# Side-chain swaps in a minibinder for a Streptomyces YqcI/YcgG family protein

The starting design is a 63-residue minibinder that rests its helices against a YqcI/YcgG family protein from Streptomyces and tucks an aromatic-rich C-terminal loop among largely hydrophobic target residues.

Target sequence: MNPSAHRCGHRTGEAVSSSSTTHRGLFRSGSRPEGLESHLAQFAETAGSRDFPCVFAPLALRKDELLFGVGNVAQDGWNAAVTLMDLAAEAIWEEPDQVVVLWLDGIGSDSLDSDHEAFRQILLALLEAGGEWPADAPTDPADPKWNFWYKGIDFFINVSTRHHRLRRSRNLGHPFTLVVQSRASFDRLPVHAAAARRQIRRRISTYDAVGLSAHLGTHGDAPELPQYFLGDTNGCPYAAVTEQDVTSRVETARGHA

Starting binder: MKTNKEILKELKKEFREKYGDFLEYVLDWFKVDEDDDPDDDVDIDLISVLYLLLNGRYFFKYL

Predicted structure:
Amino acid sequence: MNPSAHRCGHRTGEAVSSSSTTHRGLFRSGSRPEGLESHLAQFAETAGSRDFPCVFAPLALRKDELLFGVGNVAQDGWNAAVTLMDLAAEAIWEEPDQVVVLWLDGIGSDSLDSDHEAFRQILLALLEAGGEWPADAPTDPADPKWNFWYKGIDFFINVSTRHHRLRRSRNLGHPFTLVVQSRASFDRLPVHAAAARRQIRRRISTYDAVGLSAHLGTHGDAPELPQYFLGDTNGCPYAAVTEQDVTSRVETARGHA
Amino acid sequence: MKTNKEILKELKKEFREKYGDFLEYVLDWFKVDEDDDPDDDVDIDLISVLYLLLNGRYFFKYL
């Protein structure tokens, strides 16, 4: 394994400087770069509120334990997302329980459908850039054990947009927002994780103006990709990538497999 | 031999010492689950959430 993982702090500044002069890496709210007051205020007003379904979010904000990043798609294209996810993967590699909040400015979407198309393009860019997909990991997004693997991390990606009006739990202010974690980070505490899942989803039913999505399942029991980008209503699921998208990228990346 | 009520009492004390009035926020979060017929599963869920919070675990992925 590459020993540079232990030097992540030095690398964080160097890795981000090539994509934009407005951000240099991931940051805590207490060390927020100038000009991001509105992004943080909108996130804190929603995810930090008393009625937000995830009780863990207000405490994480109070303790300043979330990492944030910002990129600009109008300036850097979808590479803005690749740069941010590289930083998130490094942070999670060092601390498997780290939650990373990524704001993507400049997407220019004017509807939930165009937000979903943007997310689809982000995932395709990540697949192109993403390196190794573990040989025994499922490639079919319909597989209940499938994860989005990126740079050695088994990501779960939660997408929030300004165009979620009824599904309020997927709206964290105007910025297009990815909240990312390792999917397996809490498998070590399965009884506690089940309690947290039950309580969060119970409170979603009160917080959202739409019923709980049928796609909010449990890893191993139902596909997780549909959970990344939920619709505003409980209609057909959005599908961001297919098995063909994944297998084409995995075979190309390996070169000799 | 500790009961769930004794475990919860100890977790509440530790949580208040560390995070102060945020304990009331968490307890209010569970008021729907703490009705007139207490259930060991309900107490276990609060126990689990307090334990997770004390151990720095954050569950955005369940949204």

Every structure and every change in binding described here is predicted rather than measured. Each step makes several swaps in the running best. Swapped residues always belong to the binder, and the residues they contact to the target.

1. Phe22Leu, Leu52Thr and Leu63Tyr come first. Phe22 lies on target Pro58, Leu59 and Arg62, Leu52 on Phe56 and His192, and Leu63 in a pocket including Pro53 and Ile200. The design ranks lower than the start. The smaller side chains give up Pro58 and His192, while the tyrosine trades Pro53 and Ile200 for polar Asn158 and Ser169. Poorer hydrophobic packing at any of these sites could be responsible.

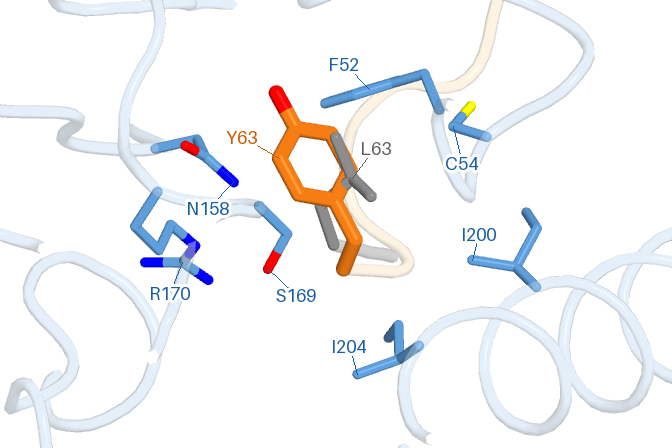
Leu63Tyr, with the old side chain gray, the new one orange and target residues, including Phe52, Asn158 and Ser169, blue. These views use one predicted model apiece and draw its polar contacts as dashes; the text counts only contacts that most of the models share.

2. Tyr51Leu, Tyr58Phe, Phe60Ser and Leu63Glu follow. Tyr51 touches target Leu189 and His192, Tyr58 hydrogen-bonds to Lys63 and Glu65, Phe60 sits among Ala57, Leu66, Val99 and Val179, and Leu63 occupies its pocket. The result is a predicted loss. The Leu189 contact and Tyr58's hydrogen bonds disappear, and the serine and glutamate only graze the target. Vacating two hydrophobic pockets is a likely cost.

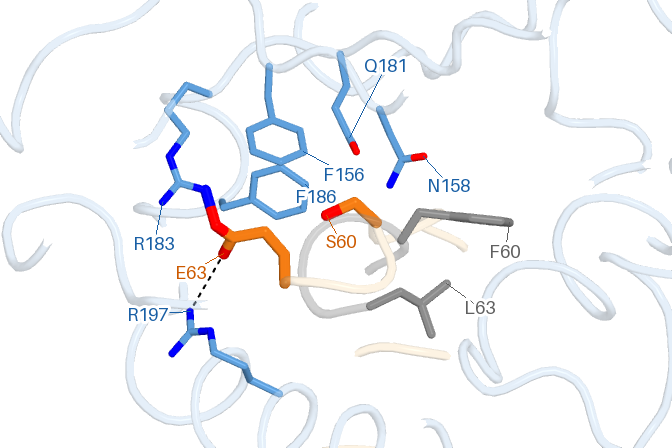
Leu63Glu and Phe60Ser near target Phe156, Gln181 and Arg197, with the old binder laid onto the new pose.

3. This step combines Tyr25Val, Asp33Trp and Leu53Trp. Tyr25 hydrogen-bonds to the target backbone at Ser49 and Arg50, Asp33 has no lasting contact, and Leu53 meets Phe56 and Leu59. It ranks lower. Val25 keeps only packing against Arg50, Trp53 adds Val55, and Trp33 finds no partner. Lost hydrogen bonds or added bulk may matter, but the effects cannot be separated.

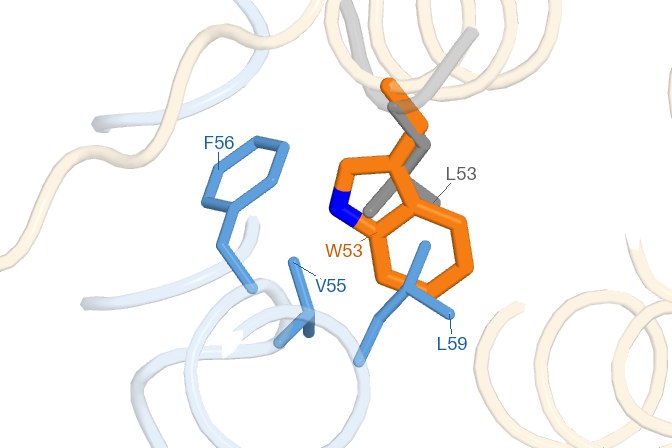
Leu53Trp beside target Val55, Phe56 and Leu59.

4. Next are Val26Ala, Val49Trp and Tyr62Asp. The valines make little or no contact, whereas Tyr62 lies along target Ala193, Ala196, Arg197 and Ile200. A predicted loss follows. Trp49 rests on Val55, and Asp62 forms salt bridges with Arg197 and Arg201 but leaves the alanines and Ile200. Charge pairing may be a poor substitute for covering that nonpolar surface.

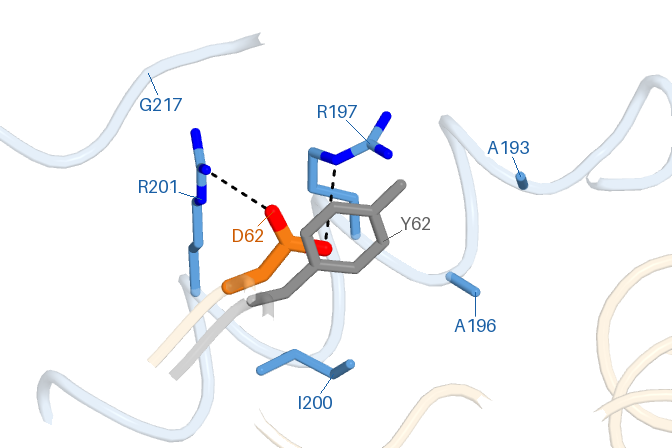
Tyr62Asp with target Ala193, Ala196, Arg197, Ile200 and Arg201.

5. Phe22Leu, Tyr25Thr, Phe30Ile and Tyr51Arg replace four rings, the first two touching target Pro58, the third Gln199 and the fourth Leu189 and His192. The variant ranks below the start. None of the replacements reaches Pro58 or Leu189, and Thr25 and Ile30 hardly engage, suggesting that the helices shed too much packing at once.

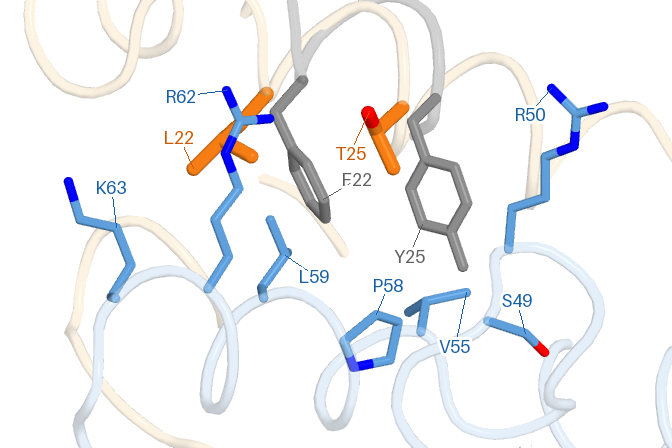
Tyr25Thr and Phe22Leu near target Arg50, Pro58 and Arg62.

6. Tyr25Asn, Arg57Ile and Phe60Trp are tried together. Tyr25 lies against target Arg50, Arg57 pairs with Asp97 but sits near the like-charged Arg188, and Phe60 occupies its pocket. This is a predicted gain, and all three swaps enter the running best. Trp60 spreads to Phe43, Ala47, Phe52 and their neighbours, Ile57 touches Asp97 and Leu189, and Asn25 just brushes Arg50. A fuller pocket and less repulsion are plausible reasons, though neither is isolated.

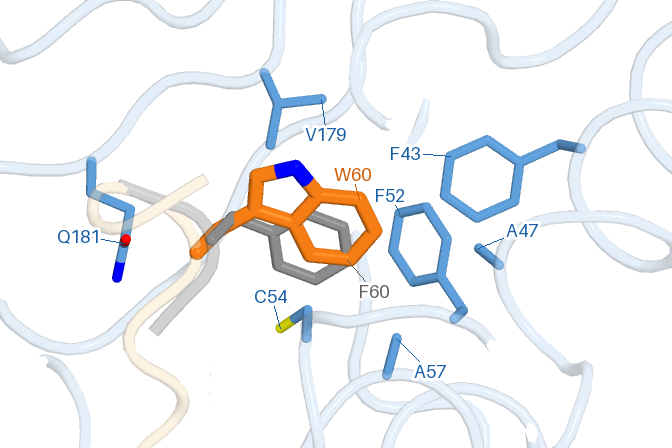
Phe60Trp among target Phe43, Ala47, Phe52 and Val179.

7. The swaps are Lys18Ala, Phe22Met and Tyr62Val. Lys18 has no regular partner, Phe22 touches target Pro58 and Leu59, and Tyr62 covers the helix around Ala196. The design ranks lower. Methionine preserves the old contacts, but valine no longer reaches Ala193 or Ala196, again suggesting that position 62 benefits from a broad side chain.

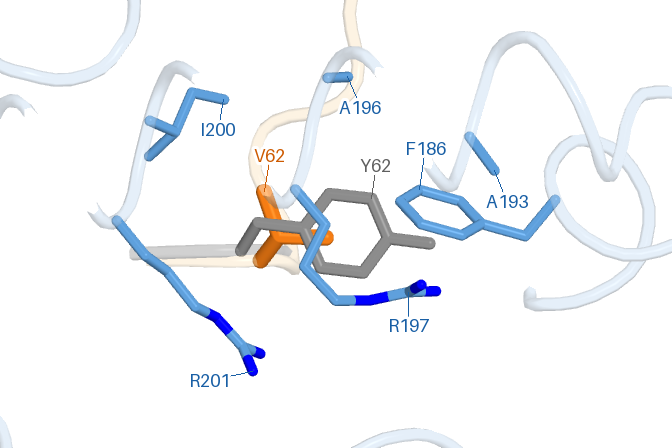
Tyr62Val against target Phe186, Ala193, Ala196 and Ile200.

8. Phe15His, Val49Leu and Leu54Ser alter, respectively, a contact with target Leu59, a light touch around Phe56 and a position off the interface. The prediction is a loss. Leu49 packs more fully, reaching Ala196, while His15 nearly lets go of Leu59. The two polar replacements might also disturb the binder's own core.

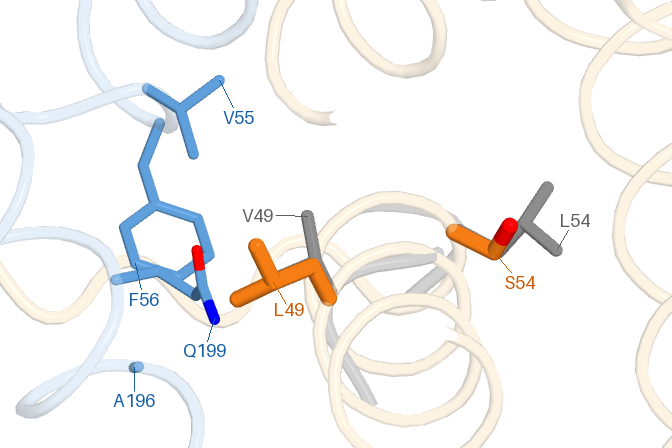
Val49Leu and Leu54Ser with target Val55, Phe56, Ala196 and Gln199.

9. Trp29Phe accompanies two reversions, Ile57Arg and Trp60Phe. Trp29 touches target Val55 and Arg203, Ile57 meets Asp97 and Leu189, and Trp60 fills its pocket. The ranking is about level, so the running best stands. Phe29 adds Pro53, Gln199 and Ile200, Arg57 regains its salt bridge, and Phe60 covers less of the pocket. These changes may offset one another, and tryptophan does not appear essential at position 60.

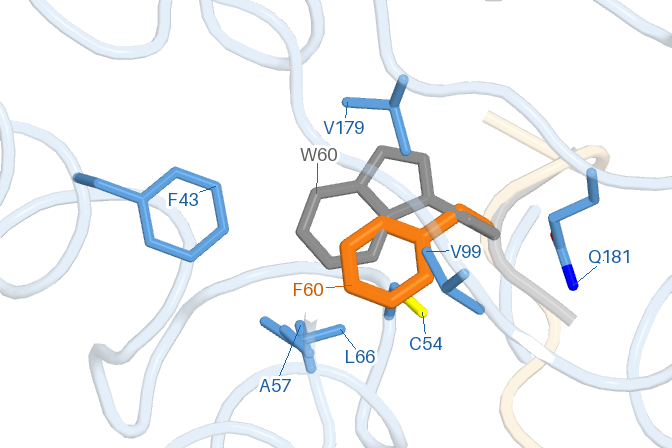
Trp60Phe among target Phe43, Ala57, Leu66 and Val179.

10. Glu24Lys, Trp29Phe and Phe59Leu come next. Glu24 has no stable contact, Trp29 meets target Val55 and Arg203, and Phe59 touches Ser185, Phe186, Ala193 and Ala196. The rank is essentially unchanged, and nothing is kept. Phe29 again broadens its contacts, while the new leucine exchanges Ser185 and Ala196 for Phe56. Both sites seem to tolerate a smaller hydrophobic residue.

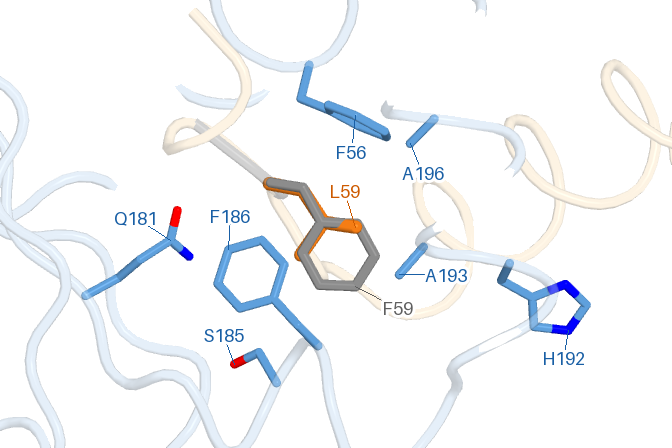
Phe59Leu beside target Phe56, Phe186 and Ala193.

11. Trp29Phe and Phe59Leu return at those same contacts, now with Tyr19His and Pro38Leu. Tyr19 touches target Leu59 and hydrogen-bonds to Lys63, while Pro38 is off the interface. The design ranks higher, and all four swaps carry forward. The Phe29 backbone bonds to Arg202 and Arg203, His19 keeps its packing without the hydrogen bond, and Leu38 has no target partner. Comparison with step 10 points to position 19, position 38 or the retained Glu24, but the contacts offer no clear explanation.

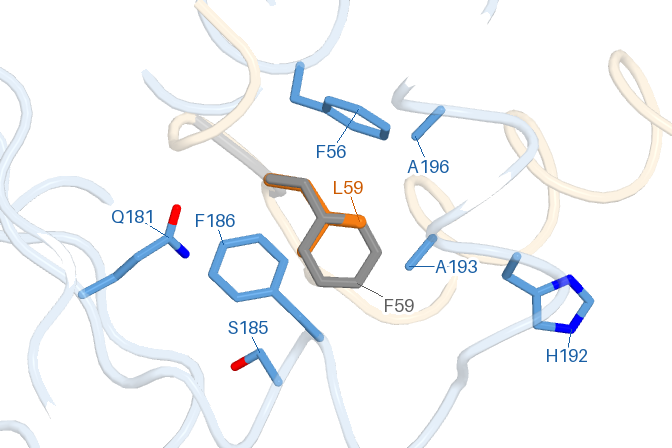
Phe59Leu with target Phe56, Ser185, Phe186 and Ala196.

12. This step makes Phe30Tyr, Ile57Thr and Lys61Gln. Phe30 rests on target Gln199, Ile57 now makes only glancing contacts, and Lys61 lies across Phe156 and Phe186, pairing with Glu224 and bonding through its backbone to Gln181. The predicted loss is large. Contacts at positions 30 and 57 change little, but Gln61 loses both the salt bridge and the backbone bond. That makes it the likeliest cause, despite a new hydrogen bond to Arg183.

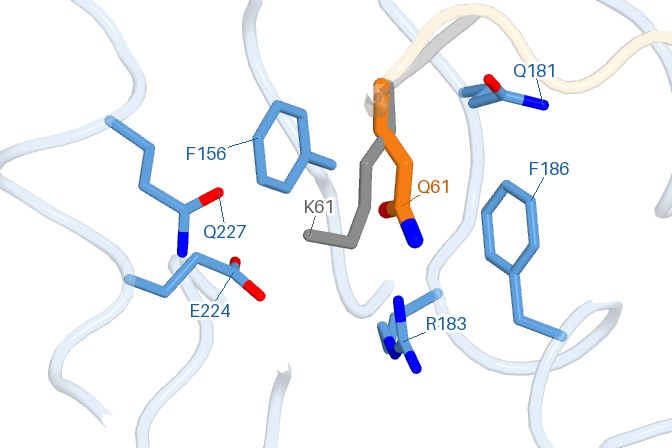
Lys61Gln near target Phe156, Gln181, Arg183 and Glu224.

13. Phe22Trp, Tyr62Met and Leu63Trp change the residues lying on target Pro58, Ala196 and Pro53, respectively. The design ranks far lower. Trp22 keeps the same partners, Met62 loses Ala196, and Trp63 leaves Pro53 and reaches Ser169, as tyrosine does in step 1. Binder Trp60 also loses target Phe52, so a bulky final residue may crowd the loop.

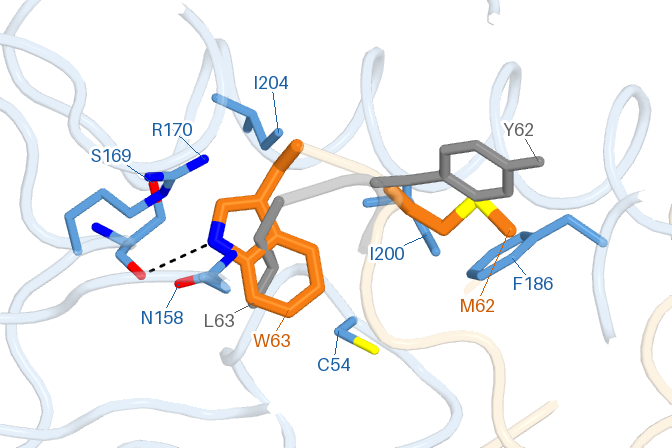
Leu63Trp and Tyr62Met among target Cys54, Ser169, Phe186 and Ile200.

14. Glu24Lys, Lys31Asp and Asp43Tyr alter charges. Glu24 skims target Arg50, Lys31 skims Arg202, and Asp43 has no steady contact. A predicted gain makes this the running best, with all three swaps retained. Asp31 forms salt bridges with Arg202 and Arg203, while the other two gain no contacts. Turning a like charge into a complementary one is the most direct explanation, although it is not tested alone.

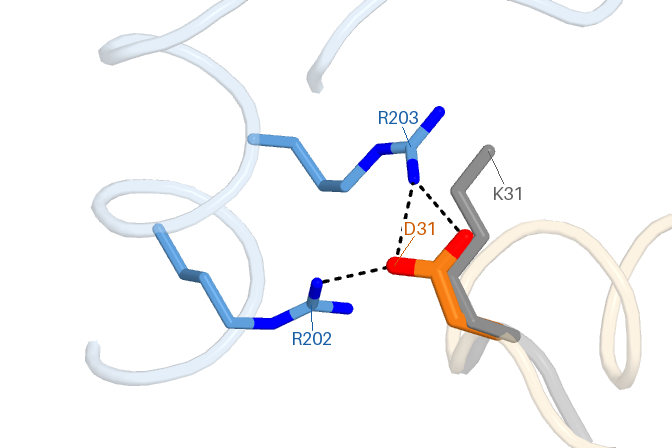
Lys31Asp beside target Arg202 and Arg203.

15. Asp21Arg, Ser48Val, Val49Thr and Lys61Ile are combined. Asp21 pairs with target Arg62 and Lys61 with Glu224, while Ser48 touches His192 and Val49 touches Phe56. The outcome is a large predicted loss. Val48 shifts to Ala195 and Ala196, and Thr49 bonds to Gln199, but both salt bridges vanish, as does position 61's backbone bond to Gln181. Those losses probably outweigh the new contacts, echoing step 12.

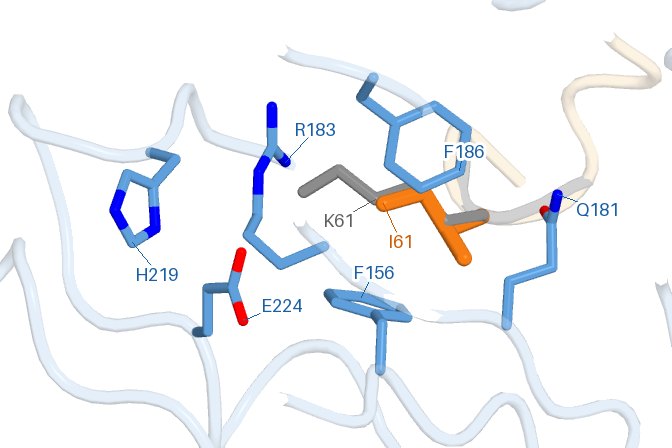
Lys61Ile near target Phe156, Gln181, Phe186 and Glu224.

The best design overall comes from step 14. It ranks far higher than the start, with a confidently predicted interface, and carries Tyr19His, Glu24Lys, Tyr25Asn, Trp29Phe, Lys31Asp, Pro38Leu, Asp43Tyr, Arg57Ile, Phe59Leu and Phe60Trp.

Final binder: MKTNKEILKELKKEFREKHGDFLKNVLDFFDVDEDDDLDDDVYIDLISVLYLLLNGIYLWKYL

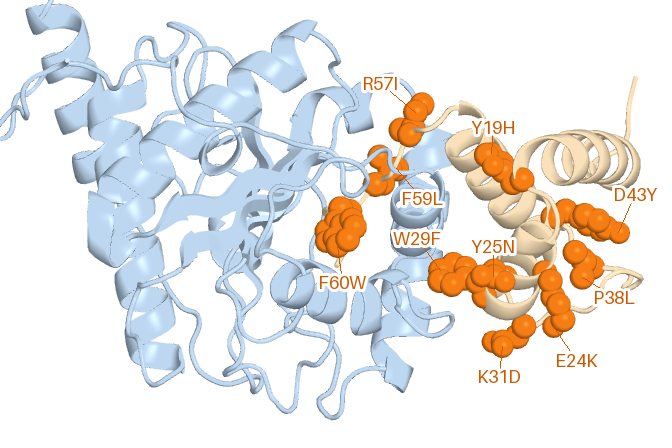
The final complex, with the target pale blue, the binder pale orange and side chains that differ from the start as orange spheres.

Since swaps always come in groups, preferences at single positions are inferences. The predictions favor an interface carried by the binder's terminal loop: Tyr58 bonding to target Glu65, leucine or phenylalanine at 59, an aromatic ring at 60, lysine at 61 facing target Glu224, tyrosine at 62 and leucine at 63. Elsewhere on the binder, they favor hydrophobic packing from Phe22, Phe29, Leu52 and Leu53, and acids at 21 and 31 opposite target Arg62, Arg202 and Arg203. They weigh against removing the charge at 61, shrinking 62, placing a large ring at 63, putting polar side chains into the loop's hydrophobic pockets, or setting positive charges against those arginines.